User: How does a binder grip a surface where acidic and basic side chains lie among nonpolar ones, and every buried polar group must give up water? My target is a bacterial DUF86 domain-containing protein, and my starting design is an 80-residue minibinder.

Target: MTNLMLIEDKISSIKKYLKILERYKKLSRKEIEQNIDLRGAVERYLYLVTQATIDLAETIIAYKKFRKPTTYSENFDILKEETVISTDLTKNMIDMAGFRNIMTHDYDKLDYKKIYDVLKNKLTDIEKFVKSVSKYLSI

Starting binder: MLTPAEAEAARLYEIYDKADVEFNLYRFNNALDGPDDPGYDPEKHARLKAAKDEAHRALRAYYDAHFSRDSDFDPRRLPD

Co-folded model of the target and the binder:
Amino acid sequence: MTNLMLIEDKISSIKKYLKILERYKKLSRKEIEQNIDLRGAVERYLYLVTQATIDLAETIIAYKKFRKPTTYSENFDILKEETVISTDLTKNMIDMAGFRNIMTHDYDKLDYKKIYDVLKNKLTDIEKFVKSVSKYLSI
Amino acid sequence: MLTPAEAEAARLYEIYDKADVEFNLYRFNNALDGPDDPGYDPEKHARLKAAKDEAHRALRAYYDAHFSRDSDFDPRRLPD
Repeated sequence: MTNLMLIEDKISSIKKYLKILERYKKLSRKEIEQNIDLRGAVERYLYLVTQATIDLAETIIAYKKFRKPTTYSENFDILKEETVISTDLTKNMIDMAGFRNIMTHDYDKLDYKKIYDVLKNKLTDIEKFVKSVSKYLSI
Repeated sequence: MLTPAEAEAARLYEIYDKADVEFNLYRFNNALDGPDDPGYDPEKHARLKAAKDEAHRALRAYYDAHFSRDSDFDPRRLPD
């Protein structure tokens, strides 16, 4: 499998997770928060899409042989330095990496209104990221 | 089994990771809109951000000093 095919596979995974999450965006915060199965599904797919987005960034960095990151958020600083993504998008993607870290360690300390806000309002940043890297790579 | 350099990089990453989670948890709950957020506390914000940035700088410097650009070692993903 070529490195571009690996990148395309990561993009496909992100799109799959976003499509799954679209179904939960129709629900209210109360409907999700009060149902353990819905909470579990939403939190899992938010983690998976944010992790897949970080993985995509790492795959591009390796493919282009950019400097090596030491943290998950540093991936997006590197892509900004190489003008793959804008400064504004970089800020949003670093926030998404921070959200992913909270979900891994201390998600029960995060206000559920903030988890729901990511579901409703922040997934478009991931879509913008995919569009920006696709344009950069002419795919 | 980690080499001494790998073990140290992993330890530095763990310090960074804890500081990053603490800073972002504070931000997401209290300060996502920055100084205009009612939960914004400039002393706490500066302290948590400084701890995260210092931990990252230490990790970055250690990794650059001890690992080549071609290294497969990833302090974020330890082998089983």

Model: Generally, it covers nonpolar surface while finding partners for the polar groups it buries. All structures here are computed, and each change in binding is a model's judgement of the interface, not a measurement. Each variant is compared with the reference, the best design so far.

User: Binder Y63, in helix 2, rests against target K68 and T70. By your estimate, does Y63V strengthen, weaken or preserve binding?

Model: Preserves it, by this estimate, and the reference stays. Valine still touches target T70 but leaves K68, and binder R60 loses its hydrogen bond to that lysine's backbone. The aromatic ring appears dispensable.

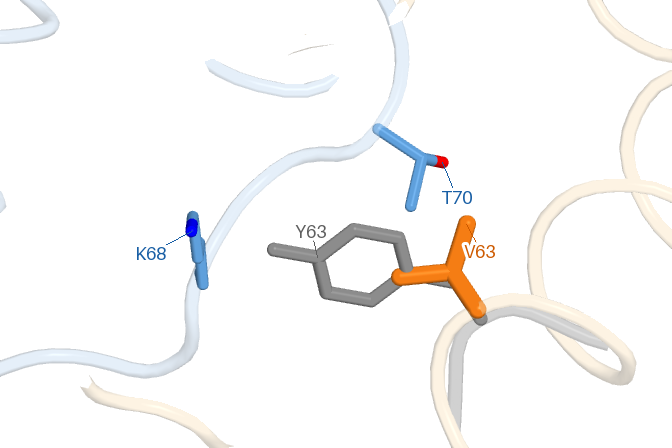
Y63V beside target K68 and T70, with the old side chain gray, the new one orange and target residues blue. Here and below, any dashes link polar atoms that lie close in one sampled model; the description keeps to bonds found in a majority of the models.

User: Binder N24, in helix 1, lies against target G98 and I102. Does N24D gain or lose affinity?

Model: It is predicted to lose a great deal, so N24 stays. Aspartate touches the same residues, while binder F28 loses target L110. Since the shape hardly changes, the likely cost is putting a negative charge against nonpolar surface.

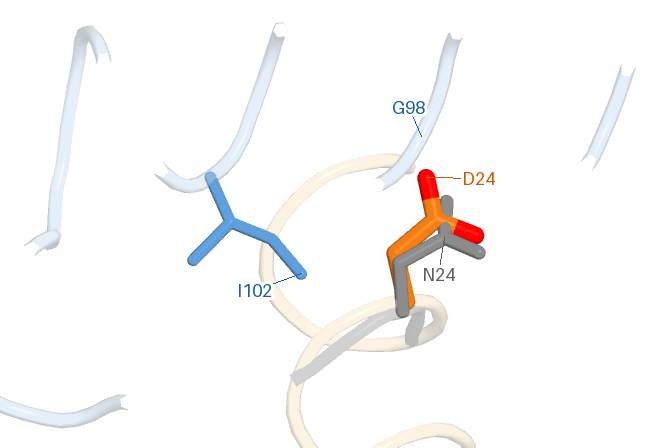
N24D beside target G98 and I102.

User: Next door, binder L25 contacts target I102, K109 and L110. Predict the effect of L25E on complex formation.

Model: Complex formation is predicted to be disfavoured, and leucine remains. Glutamate keeps only target K109. Binder V21 also loses target D106, and binder F28 loses target D95. A carboxylate is probably a poor cover for the nonpolar side chains that leucine reaches.

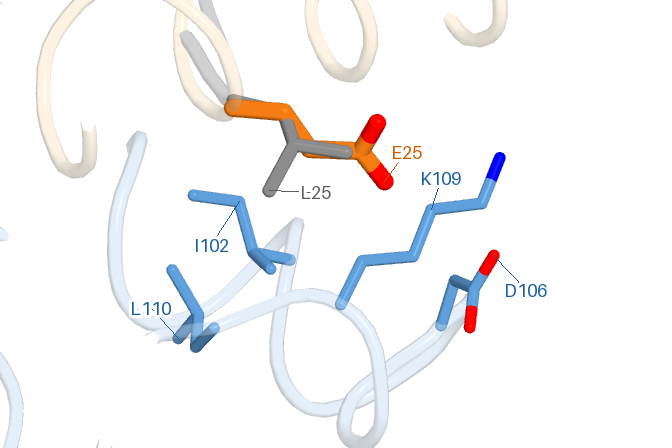
L25E with target I102, D106, K109 and L110.

User: In helix 1, binder D20 hydrogen-bonds to target N101, and binder F28 nestles against target D95, F99, I102 and L110. Do D20K and F28I together strengthen, weaken or preserve binding?

Model: They weaken it greatly, by this estimate, and neither is kept. The variant has no reliable modelled placement, so contacts cannot explain the result. Reversing a charge and removing a broad ring could each matter, but their effects cannot be separated.

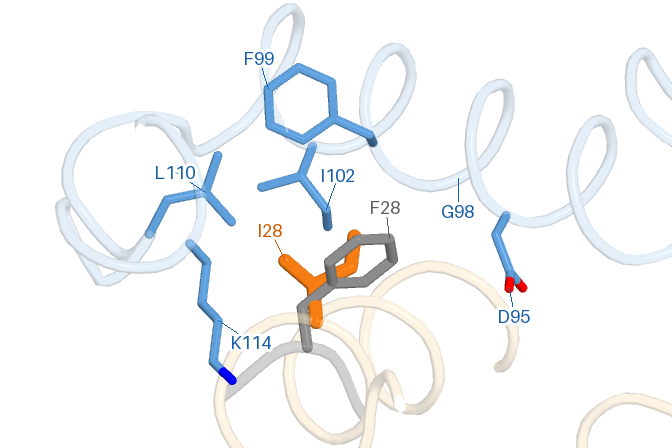
F28I with target D95, G98, F99, I102, L110 and K114.

User: Binder N29, also in helix 1, hydrogen-bonds to the backbone of target K109 and D111 and touches L110. Does N29Q gain or lose affinity?

Model: It loses predicted affinity, so N29 stays. Glutamine touches target L110 and D111 and keeps the D111 backbone bond, but loses the one to K109. Binder F28 also parts from target L110. The extra methylene probably pushes the amide out of register with this loop.

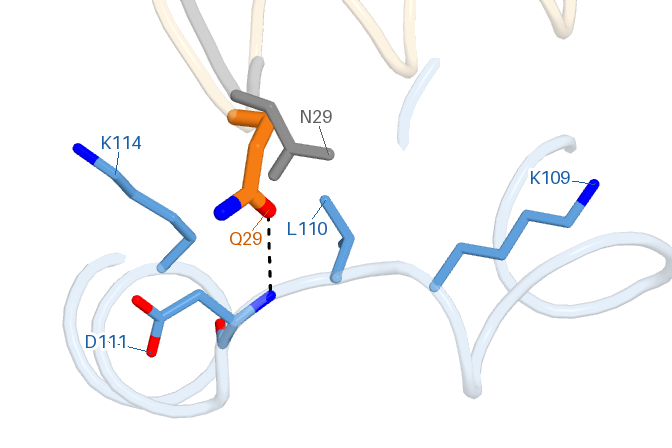
N29Q with target K109, L110, D111 and K114.

User: Back at binder N24, against target G98 and I102, what does N24T do to complex formation?

Model: It is predicted to disfavour it, and the reference stands. Threonine keeps both contacts. Binder Y13 gains target T71, while binder D17 and Y63 stop resting against target H105 and K68, respectively. Threonine branches close to the backbone, which may suit this helical position poorly.

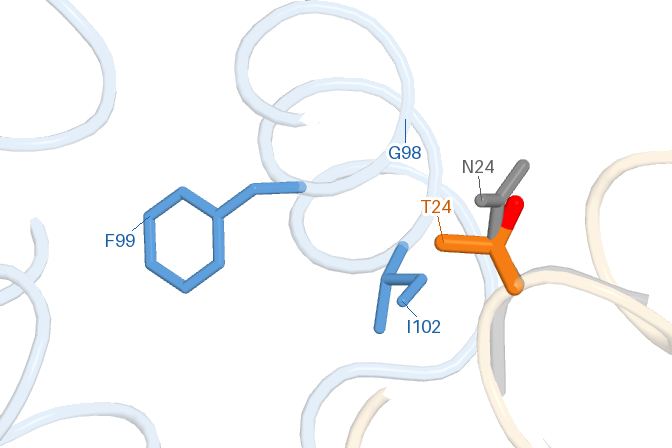
N24T with target G98, F99 and I102.

User: At that same spot, would N24S strengthen, weaken or preserve binding?

Model: Preserves it, by this estimate, so the reference keeps N24. Serine still meets target G98 and I102. Binder Y13 gains target T71 and binder L25 gains target D106, while binder Y63 loses target K68. Together, these replacements suggest that the position accepts small, neutral side chains without threonine's branching.

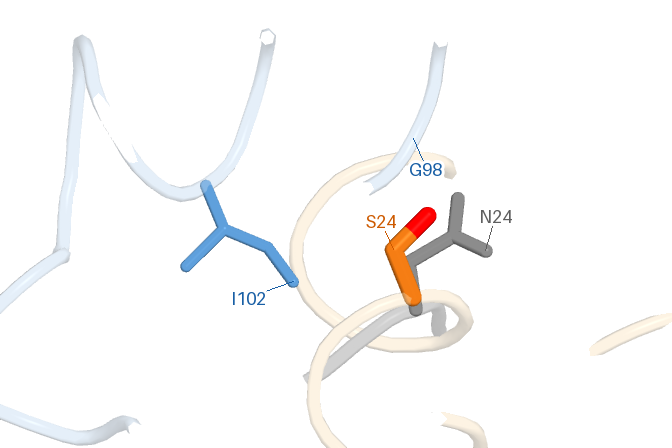
N24S beside target G98 and I102.

User: Binder D74 sits in a loop with no steady target contact. Does D74Y gain or lose affinity?

Model: It gains predicted affinity and becomes the reference. Tyrosine lies against target K68 and P69, plausibly because its ring suits the hydrocarbon parts of lysine and proline. Elsewhere, binder Y13 gains target T71, binder P75 gains target T70, and binder R77 hydrogen-bonds to target H105. In exchange, binder D17 loses its bond to target N101, and binder R76 leaves target T70 and T71.

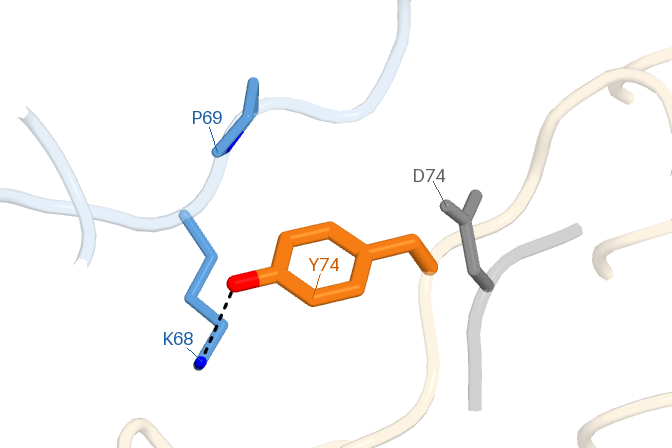
D74Y beside target K68 and P69.

User: Binder V21, in helix 1, touches target N101, H105 and D106. Predict how V21L affects complex formation.

Model: It is predicted to leave it about the same, and valine stays. Leucine meets target I102 and H105, and binder D17 regains its bond to target N101. The larger side chain seems merely to trade contacts.

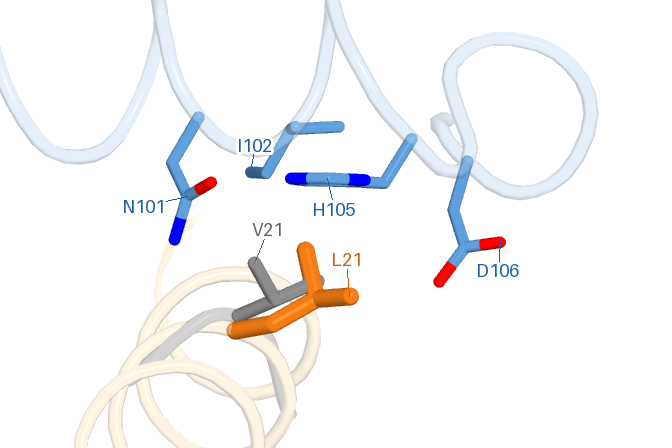
V21L with target N101, I102, H105 and D106.

User: Binder Y13, in helix 1, now leans on target T71. Does Y13I strengthen, weaken or preserve binding?

Model: Weakens, by this estimate, so Y13 stays. Isoleucine finds no lasting contact. Binder R76 loses its salt bridge to target E58 and approaches the like-charged target R100, while binder R77 loses target H105. Tyrosine's reach may both supply a contact and help position the binder's loop.

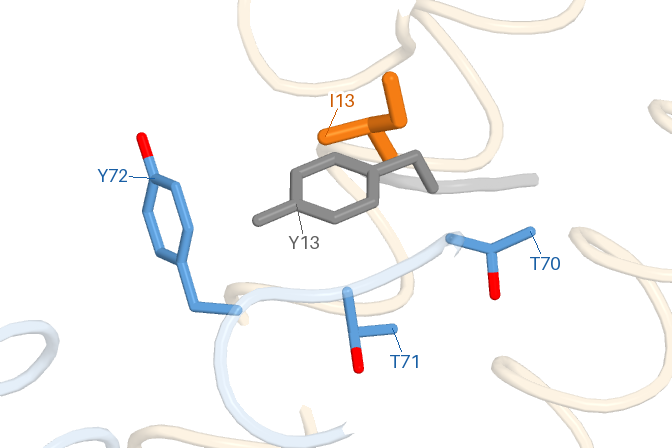
Y13I with target T70, T71 and Y72.

User: Binder D80, at the chain's end, has no steady partner on the target. Does D80K gain or lose affinity?

Model: Neither; predicted affinity is conserved, and the reference is unchanged. Lysine finds no partner either, though binder D17 regains its bond to target N101. This position is probably too remote for its charge to matter.

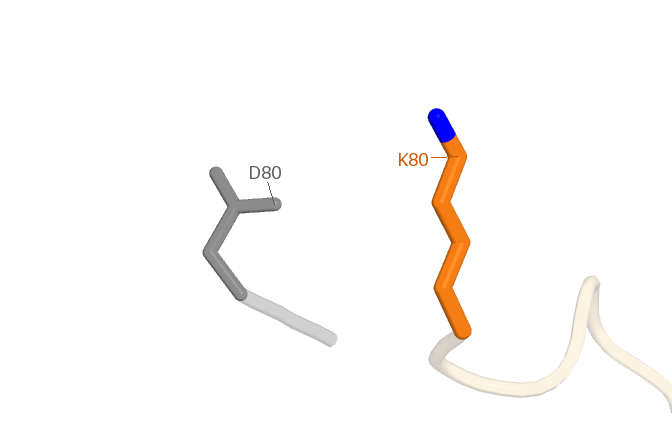
D80K, with the old binder laid onto the new pose and no target residue close enough to draw.

User: Binder L25 touches target I102, K109 and L110, and binder loop residue P75 touches target T70. What do L25K and P75N together do to complex formation?

Model: It is predicted to be strongly disfavoured, and both are dropped. Lysine trades leucine's contacts for a salt bridge with target D106, while asparagine only grazes target K68 and P69. Binder F28 shifts from target D95 toward K114 and I115, and binder Y13 and N24 lose target T71 and I102, respectively. As with L25E, lost nonpolar cover may hurt, but so may losing proline's rigidity.

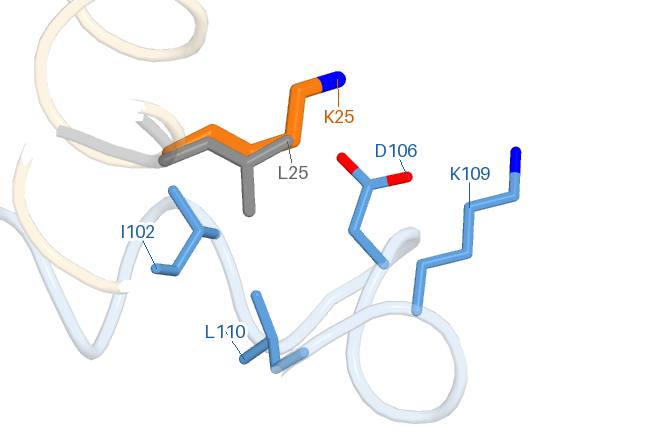
L25K with target I102, D106, K109 and L110.

User: Binder R27, in helix 1, forms a salt bridge with target D95. Would R27Y strengthen, weaken or preserve binding?

Model: Strengthens, by this estimate, and it joins D74Y in the reference. Tyrosine rests on target D95 and hydrogen-bonds to both K91 and D95. Binder D17 regains its bond to target N101, while binder R76 leaves target Y72. A hydroxyl can donate and accept hydrogen bonds, so it may suit this oppositely charged pair better than arginine does.

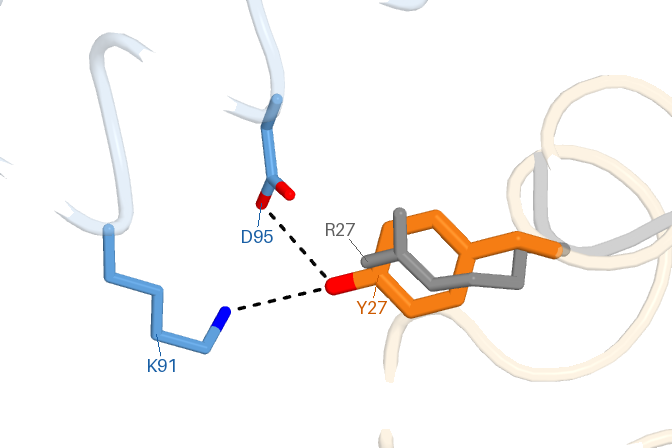
R27Y beside target K91 and D95.

User: Binder R60, in helix 2, forms a salt bridge with target E74, bonds to the K68 backbone and touches T70, but lies near the target's positive R67. Does R60F gain or lose affinity?

Model: It is predicted to lose affinity sharply, so R60 stays. Phenylalanine keeps only target T70, and binder H56 loses its hold on target E74. This polar network apparently outweighs any repulsion from target R67.

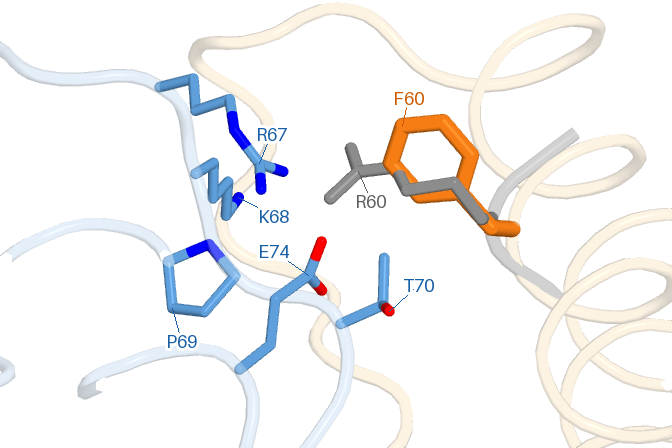
R60F with target R67, K68, P69, T70 and E74.

User: Binder D17, in helix 1, hydrogen-bonds to target N101 and H105, and binder loop residue R76 forms a salt bridge with target E58. Predict the effect of D17H with R76H on complex formation.

Model: Complex formation is predicted to be favoured, and both enter the reference. Binder H17 simply touches target N101. Binder H76 lies along target P69, T70, T71 and Y72, hydrogen-bonding to E58, to the T70 backbone and, through its own backbone, to Y72.

Binder F28 gains target L110, binder Y74 gains target E58, and binder R77 pairs with target D55. Binder V21, L25 and R60 lose target H105, L110 and T70, respectively. A compact ring at position 76 may fit the target's loop better, but neither replacement can be credited alone.

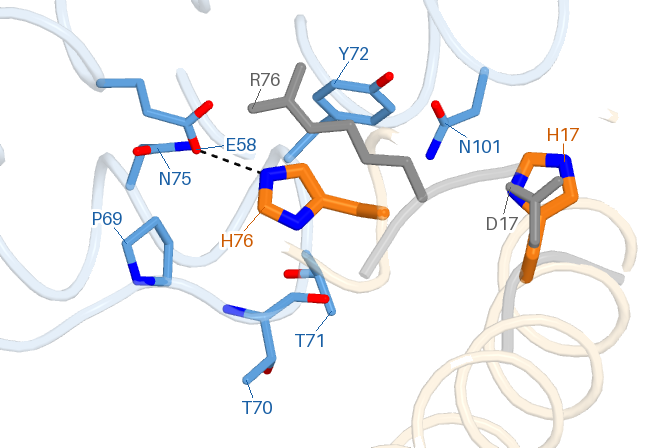
R76H and D17H with target E58, P69, T70, T71, Y72 and N101.

User: Binder loop residue R69 hydrogen-bonds to the backbone of target K65. Does R69I strengthen, weaken or preserve binding?

Model: Preserves it, by this estimate, and R69 stays. Isoleucine bonds through its backbone to target K68 instead, and binder L25 regains target L110. The exchange appears roughly even.

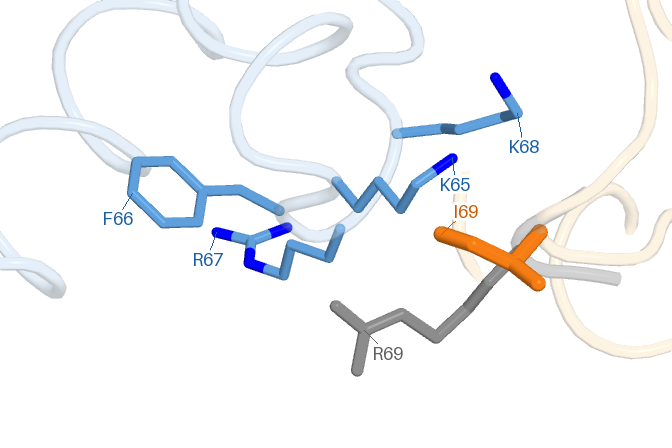
R69I with target K65, F66, R67 and K68.

User: Which design comes out best overall?

Model: The one carrying D17H, R27Y, D74Y and R76H. It is predicted to bind far better than the start, with a confidently modelled interface.

Final binder: MLTPAEAEAARLYEIYHKADVEFNLYYFNNALDGPDDPGYDPEKHARLKAAKDEAHRALRAYYDAHFSRDSDFYPHRLPD

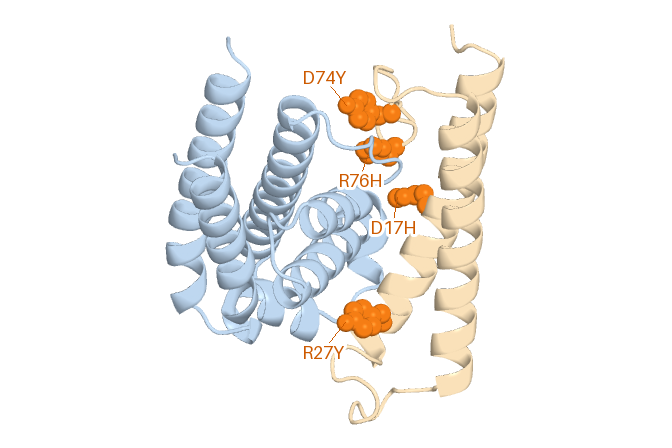
The whole final complex, with the target pale blue, the binder pale orange and side chains that differ from the start as orange spheres.

User: What does this target want from a binder?

Model: Along binder helix 1, the predictions favour nonpolar cover from L25 and F28 over the target patch of F99, I102 and L110, although F28 is never replaced alone. They favour neutral asparagine or serine at binder position 24, the short amide of N29 against the target backbone, and tyrosines at 13 and 27, the latter linking target K91 and D95.

In binder helix 2, they favour R60 holding target E74 alongside binder H56. In the binder's loop, they favour Y74 against target K68 and P69, and H76 along the adjoining target surface, with the caveat that it comes paired with binder H17.

Binder positions 21, 63, 69 and 80 tolerate the replacements tried. The predictions argue against an acid or threonine at 24, charge at 25, a longer amide at 29, isoleucine at 13, a nonpolar ring at 60, and the combination of D20K with F28I.